Biochemist: The target is ribosomal RNA large subunit methyltransferase H from Pseudomonadota: MAFFTLYTIGHRPPQWVREGFADYAKRLPPAWGLELVELKAELRSSDCAAERERARARECERLRARIPAGSRLVALDERGAAWTTETLAAKLAVWRDAARPVAFVIGGPDGFTDAFRREADELWQLSRLTLPHALVRVIVAEALYRAWSLLAGHPYHRGGATE

The starting minibinder is: QDDDEEYYSEKEQELYERLAKLFKEWLKYMKKLFEIGDEAEESGDEKAWKEYEKLQEFLWEIFLEKLSREFEKYSKERRN

Predicted structure:
């Protein structure tokens, strides 16, 4: 059972996206293993604001239903904090020691409800760049690998990071 | 159009095909980066590991900028 799990709205991405995620995730040692849970996006019958709000709400409900109660909730959100690799690494070390499972969460194309944001323990702005939604899972996997690799190189943290 | 359908539109497929080409080019760099990282980790050379960390971050950011530019082109084409 993985300590870190990435939940994302959006299943069946292009094959190279799934492979890109796996390329980074498999380089993490078992104690830092990252699992991926893909949930189906809500169908939108039109592009109006009411339909976007309905879909957003249903997607957030779907995420909450799948994420185990008591998990530390780290939501990927444009309104969140932009973390350096060093900051993310420090957070991962603290979270690992707390023994509370960590759920990283990617919302649907229209993001999260305000209620979901308020429930999140952390809001993380992954990138300033405008990128396709399906790619976000690969960027998260790379960021976590890079943060882990920083911890693995530090003398005081090496034993914990490599396990 | 309904963006939640299980298949991608023709324009989205074209976008992802262009992104796939960039990713395949990135794979060549990624393999070399991982080899450098593995050698630095096995040797215990902390300076080499720090240089690896900087190199992978630098190259990754360049790759992301290329992907973003393609996505922005797609977004403009779709509006027109």
């Amino acid at each position: 059972m993985a300590f870190f799990t990435l939940y994302t709205i959006g299943h069946r991405p292009p094959q190279w996206v799934r492979e890109g995620f796996a390329d980074y995730a498999k380089r993490l040692p078992p104690a830092w293993g990252l699992e991926l849970v893909e949930l189906k996006a809500e169908l939108r019958s039109s592009d109006c604001a009411a339909e976007r709000e309905r879909a957003r709400a249903r997607e957030c409900e779907r995420l909450r239903a799948r994420i185990p109660a008591g998990s530390r909730l780290v939501a990927l959100d444009e309104r969140g904090a932009a973390w350096t690799t060093e900051t993310l690494a420090a957070k991962l070390a603290v979270w690992r020691d707390a023994a509370r499972p960590v759920a990283f969460v990617i919302g649907g194309p229209d993001g999260f409800t305000d209620a979901f944001r308020r429930e999140a323990d952390e809001l993380w702005q992954l990138s300033r760049l405008t990128l396709p939604h399906a790619l976000v899972r690969v960027i998260v996997a790379e960021a976590l690998y890079r943060a882990w690799s920083l911890l693995a190189g530090h003398p005081y943290h090496r034993g914990g990071a490599t396990e | 159009q309904d963006d939640d359908e299980e298949y991608y539109s023709e324009k989205e497929q074209e976008l992802y095909e262009r992104l796939a080409k960039l990713f395949k080019e990135w794979l060549k760099y990624m393999k070399k980066l991982f080899e450098i990282g593995d050698e630095a980790e096995e040797s215990g050379d902390e300076k080499a590991w720090k240089e690896y960390e900087k190199l992978q971050e630098f190259l990754w950011e360049i790759f992301l900028e290329k992907l973003s530019r393609e996505f922005e082109k797609y977004s403009k084409e779709r509006r027109n």

Structural biologist: All structures and binding outcomes here are computed, and none has been tested experimentally.

Biochemist: Binder W60 sits against target Y24, I139 and E142, hydrogen bonding to E142, while binder S68 touches L129 and bonds to the T130 backbone. Do W60Y and S68M together hurt or help binding?

Structural biologist: They hurt predicted binding badly, so the starting design remains our reference. No reliable bound arrangement emerges. Tyrosine may underfill the tryptophan's space, and methionine lacks serine's hydroxyl, but I can't separate their effects.

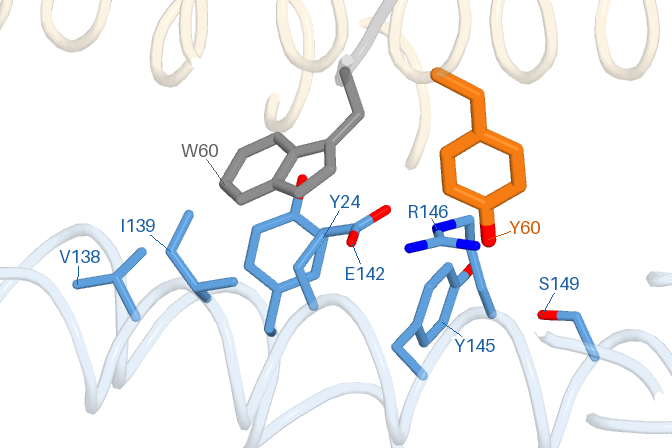
W60Y near target Y24, I139 and E142, with the old side chain gray, the new one orange and target residues blue. Throughout, dashed lines are the polar contacts of just the one model drawn; some don't hold up in repeat predictions, and the text doesn't count them.

Biochemist: Binder W49 touches target S149 and G153 and bonds to the S149 backbone. What consequence do W49L and W60H have?

Structural biologist: Predicted binding becomes weaker. L49 only grazes G153. H60 still bonds to E142 and touches R146, but leaves Y24 and I139. Both large rings probably supply useful nonpolar surface, though neither change is isolated.

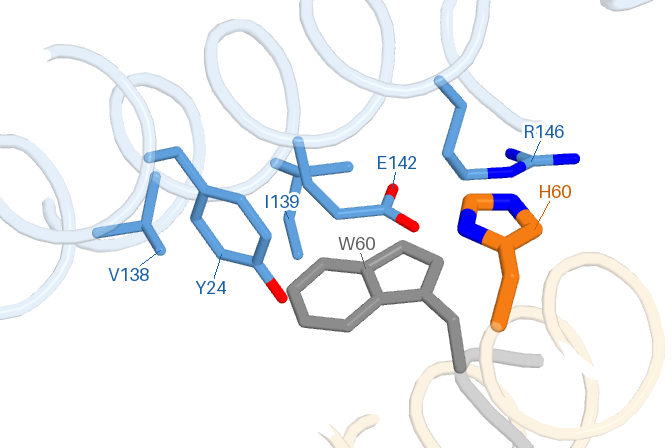
W60H among target Y24, I139, E142 and R146.

Biochemist: E6, in the binder's N-terminal loop, has no steady contact. Does binding drop with E6Q?

Structural biologist: No, it holds steady in the prediction. Q6 finds no lasting partner either, so this charge seems dispensable.

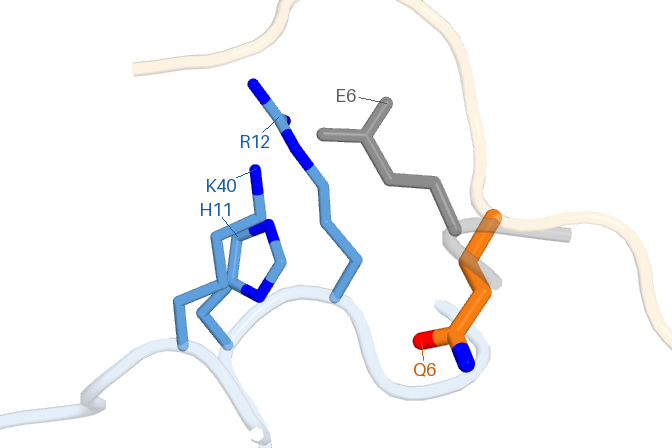
E6Q with target H11, R12 and K40.

Biochemist: Binder D2 has no regular partner, and F23, in the first helix, rests on target W16 and G20. Do D2F and F23V hurt or help?

Structural biologist: They hurt, with a large predicted loss. F2 makes no steady contact, and V23 keeps only W16. Glycine leaves room that a ring can fill and valine probably can't, although either change could contribute.

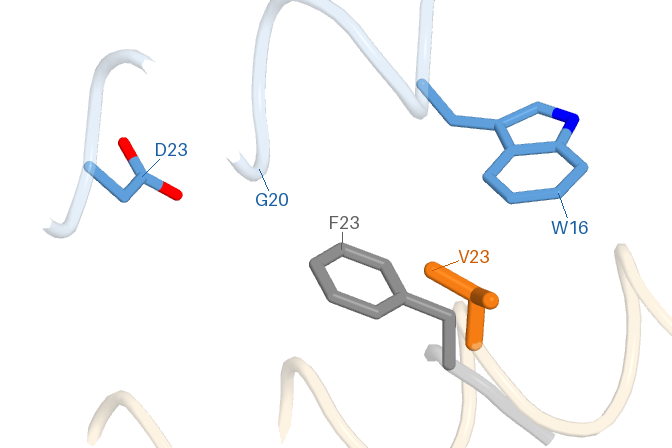
F23V beside target W16, G20 and D23.

Biochemist: What follows from E41D, at a first-helix position with no stable target contact?

Structural biologist: Predicted binding is essentially unchanged. D41 forms a salt bridge with target R158, but solvent-exposed charge pairs often contribute little.

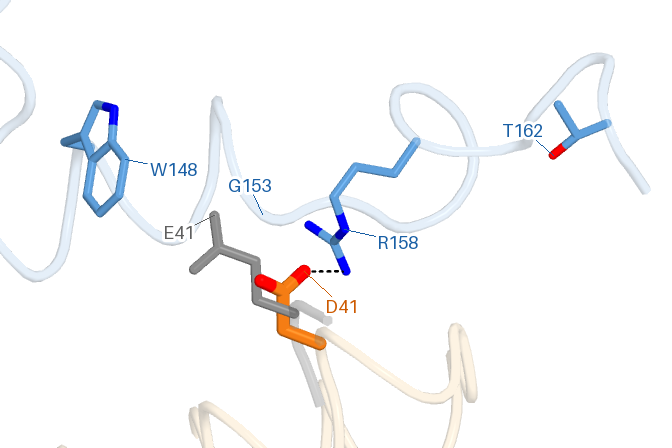
E41D with target W148, G153 and R158.

Biochemist: Binder E5 has no steady partner. Binder Y16 touches target P14, P132 and A134, with a backbone hydrogen bond to W16. Does binding drop with E5Q and Y16Q?

Structural biologist: No, it is predicted to hold. Q5 stays unengaged, while Q16 keeps P14 and a hydrogen bond to W16. The ring appears replaceable, at least in this pairing.

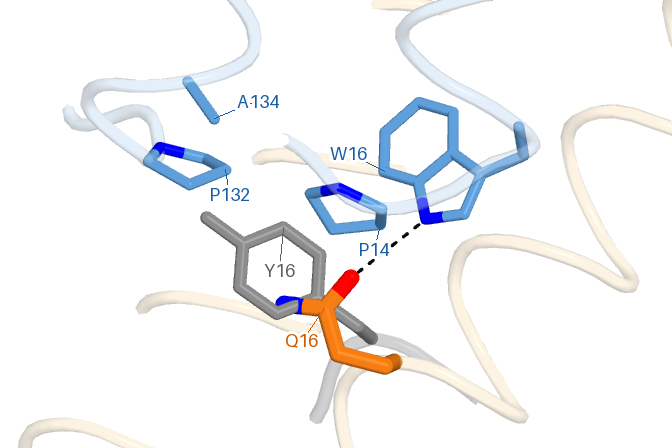
Y16Q near target P14, W16, P132 and A134.

Biochemist: Back at the binder's unengaged E6, does E6Y hurt or help?

Structural biologist: Neither, by prediction. Tyrosine finds no steady contact, just like glutamine, suggesting a tolerant position.

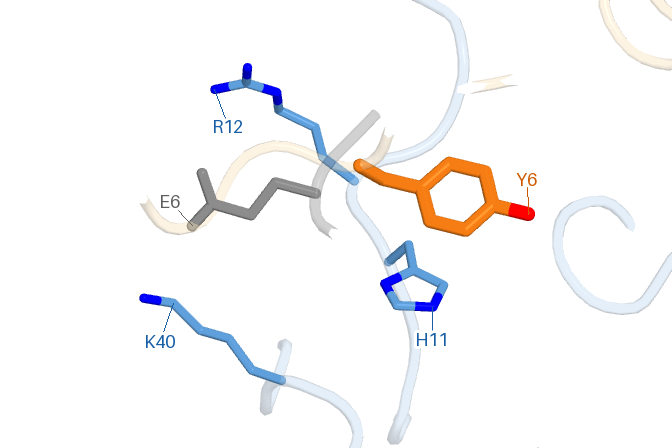
E6Y with target H11, R12 and K40.

Biochemist: Binder D4 also lacks a steady partner. What does reversing its charge with D4R do?

Structural biologist: Computed binding stays about the same. R4 merely brushes target H11, probably too lightly to matter.

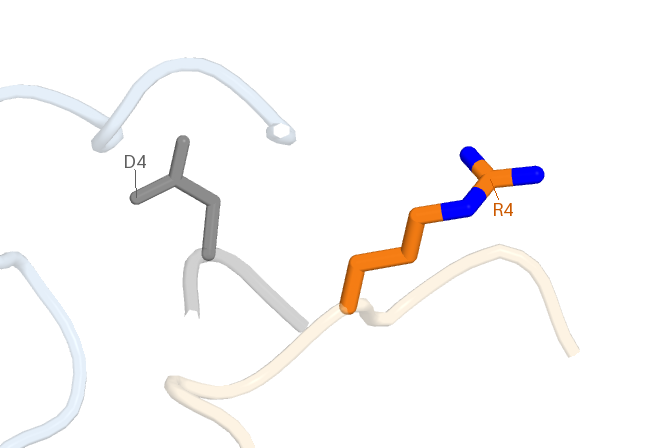
D4R, with the old binder laid onto the new pose and no target residue close enough to draw.

Biochemist: Now take F23V alone, replacing the ring that lies on target W16 and G20. Does binding drop?

Structural biologist: Yes, it drops in the prediction, though less than with D2F alongside. V23 again loses G20, and a new contact between binder L19 and target P132 doesn't compensate. This isolates the phenylalanine's value, which probably lies in its reach and flat face.

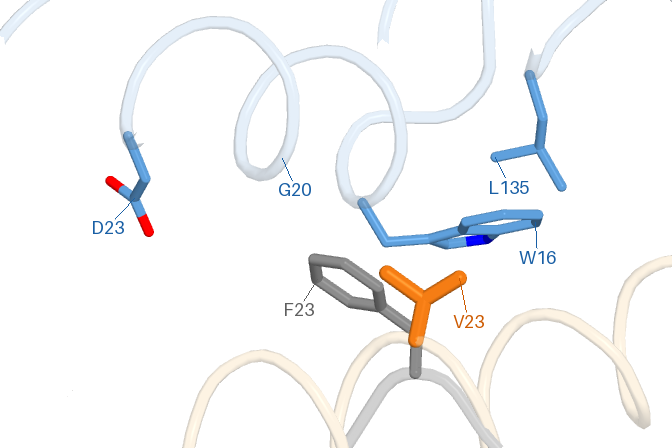
F23V near target W16, G20 and L135.

Biochemist: In the binder's second helix, E53 touches target L150, and E57 forms a salt bridge with R146. Do E53S and E57D hurt or help?

Structural biologist: Neither, as modelled. S53 hardly reaches L150, but D57 preserves the bridge, so a shorter acid apparently suffices.

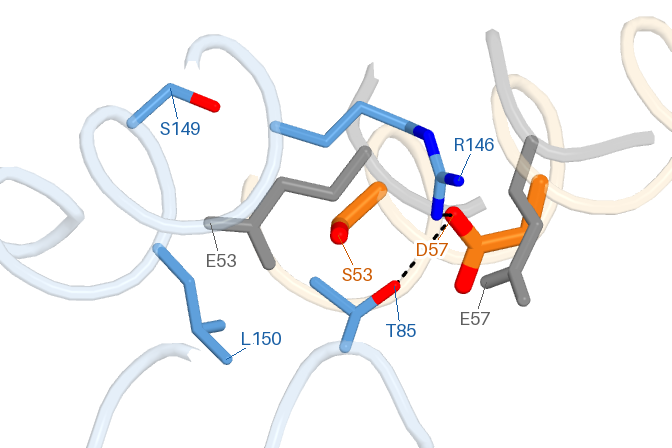
E53S and E57D with target T85, R146, S149 and L150.

Biochemist: Binder F71 lies against target T130, L131 and P132. What happens with F71Y plus E53Y, replacing the glutamate beside L150?

Structural biologist: Predicted binding hardly changes. Y71 keeps the same neighbors, as a similar ring might, and Y53 touches T85, R146 and L150. The added contacts bring no net benefit.

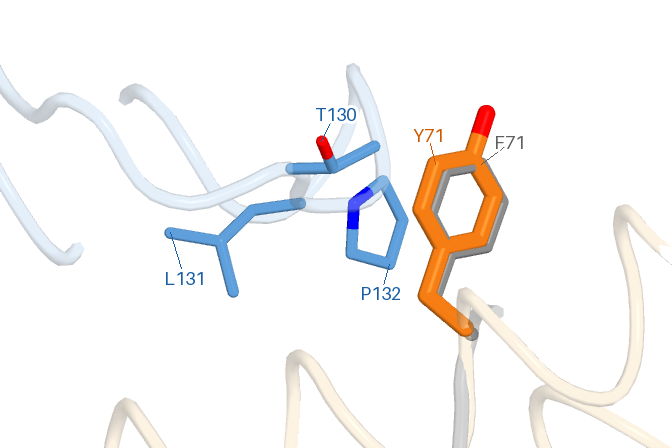
F71Y against target T130, L131 and P132.

Biochemist: Take D2Q, at that unengaged loop position, with Y16V, replacing the ring on target P14, P132 and A134. Does binding drop?

Structural biologist: Yes, predicted binding falls sharply. Q2 stays unengaged, V16 touches only P14 and W16, and the binder shifts, losing contacts from L19 to target W16 and from W49 to target S149. Since glutamine is tolerated at 16, ring loss alone seems an insufficient explanation. Valine's short, branched shape may suit this helix position poorly, but D2Q could contribute.

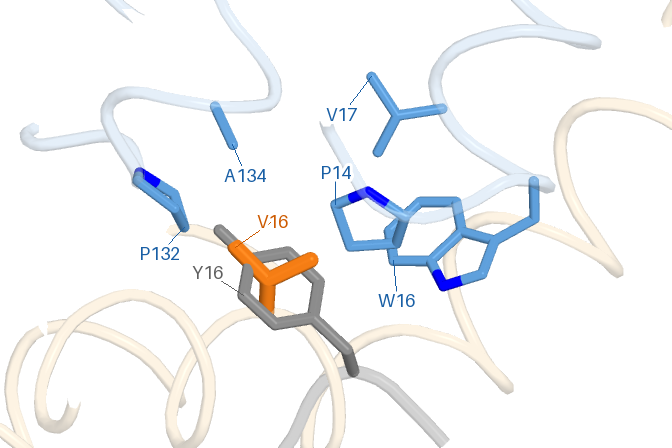
Y16V near target P14, W16, P132 and A134.

Biochemist: Does E53L alone, at the glutamate touching target L150, hurt or help?

Structural biologist: It helps predicted binding, and this variant becomes the reference. L53 lies against target S149. Leucine favors helices and may fit this partly nonpolar patch without the cost of burying a charge. Charge removal is probably not everything, since the serine and tyrosine variants, each with another change, gain nothing.

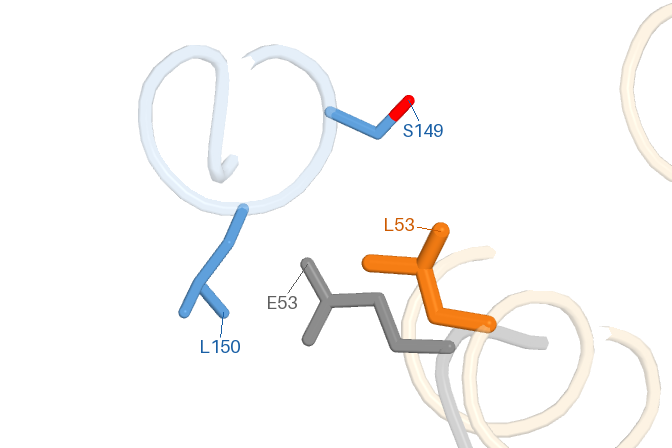
E53L beside target S149 and L150.

Biochemist: Neither D2 nor K47 of the binder contacts the target steadily. What consequence do D2F and K47E have on the new reference?

Structural biologist: Predicted binding becomes stronger, and both are carried forward. Neither new residue makes a steady contact, but the binder's loop engages: D3 forms a salt bridge with target R18, D4 touches R12, and Y7 touches H11. The effect looks indirect, and I can't credit either change alone.

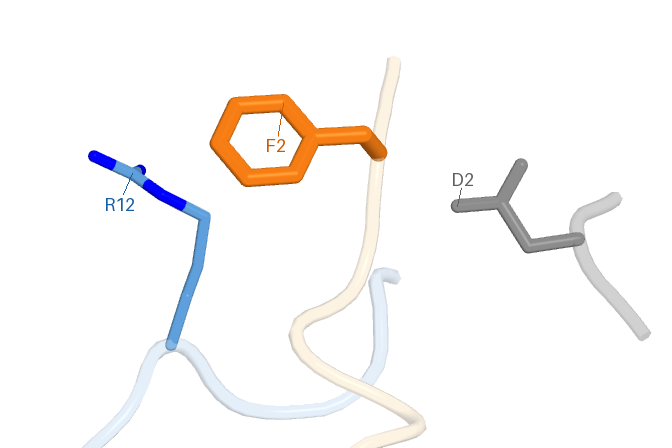
D2F near target R12, with the old binder laid onto the new pose.

Biochemist: Binder L19, in the first helix, rests on target W16. Does binding drop with L19Q?

Structural biologist: Yes, it drops steeply in the prediction, so the reference stands. Q19 still touches W16, but those new loop contacts disappear. A polar amide is probably a poorer partner for the indole ring than leucine.

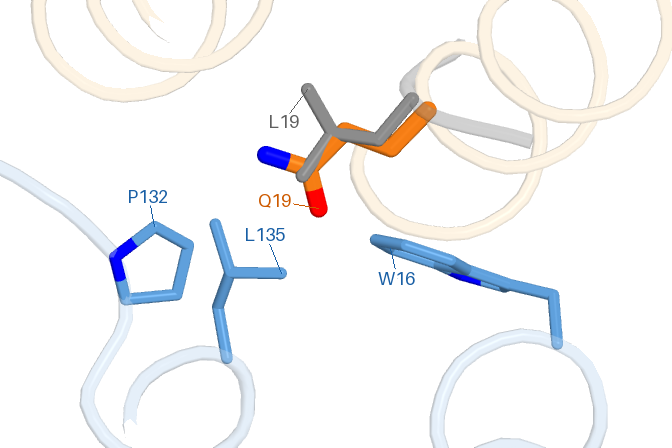
L19Q near target W16, P132 and L135.

Biochemist: Which design is best overall?

Structural biologist: The one carrying D2F, K47E and E53L, predicted to bind far better than the start: QFDDEEYYSEKEQELYERLAKLFKEWLKYMKKLFEIGDEAEESGDEEAWKEYLKLQEFLWEIFLEKLSREFEKYSKERRN

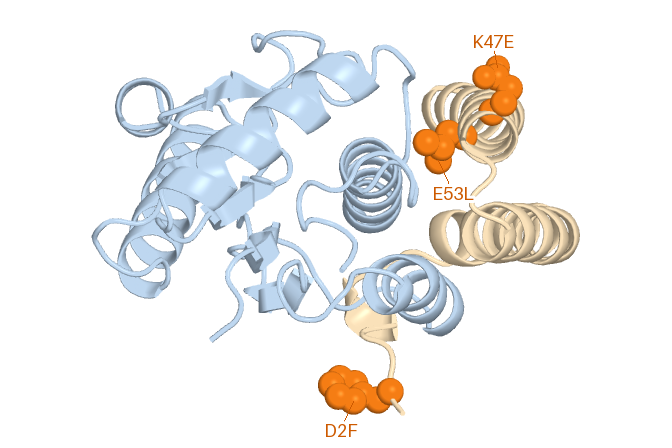
The final complex, with the target pale blue, the binder pale orange and changed side chains as orange spheres.

Biochemist: What does this target want from a binder?

Structural biologist: The predictions favor nonpolar cover for target W16 and G20, from binder L19 and F23, and leucine at 53 beside target S149 and L150. They also favor keeping W49, W60 and S68, which combine packing with hydrogen bonds to target S149, E142 and T130 respectively, though these are only changed in pairs.

Binder 57 accepts either acid opposite target R146, 71 takes phenylalanine or tyrosine, and 16 takes tyrosine or glutamine. The best model also holds the N-terminal loop against target H11, R12 and R18. Avoid glutamine at 19, valine at 23 and possibly at 16, and shrinking the two tryptophans.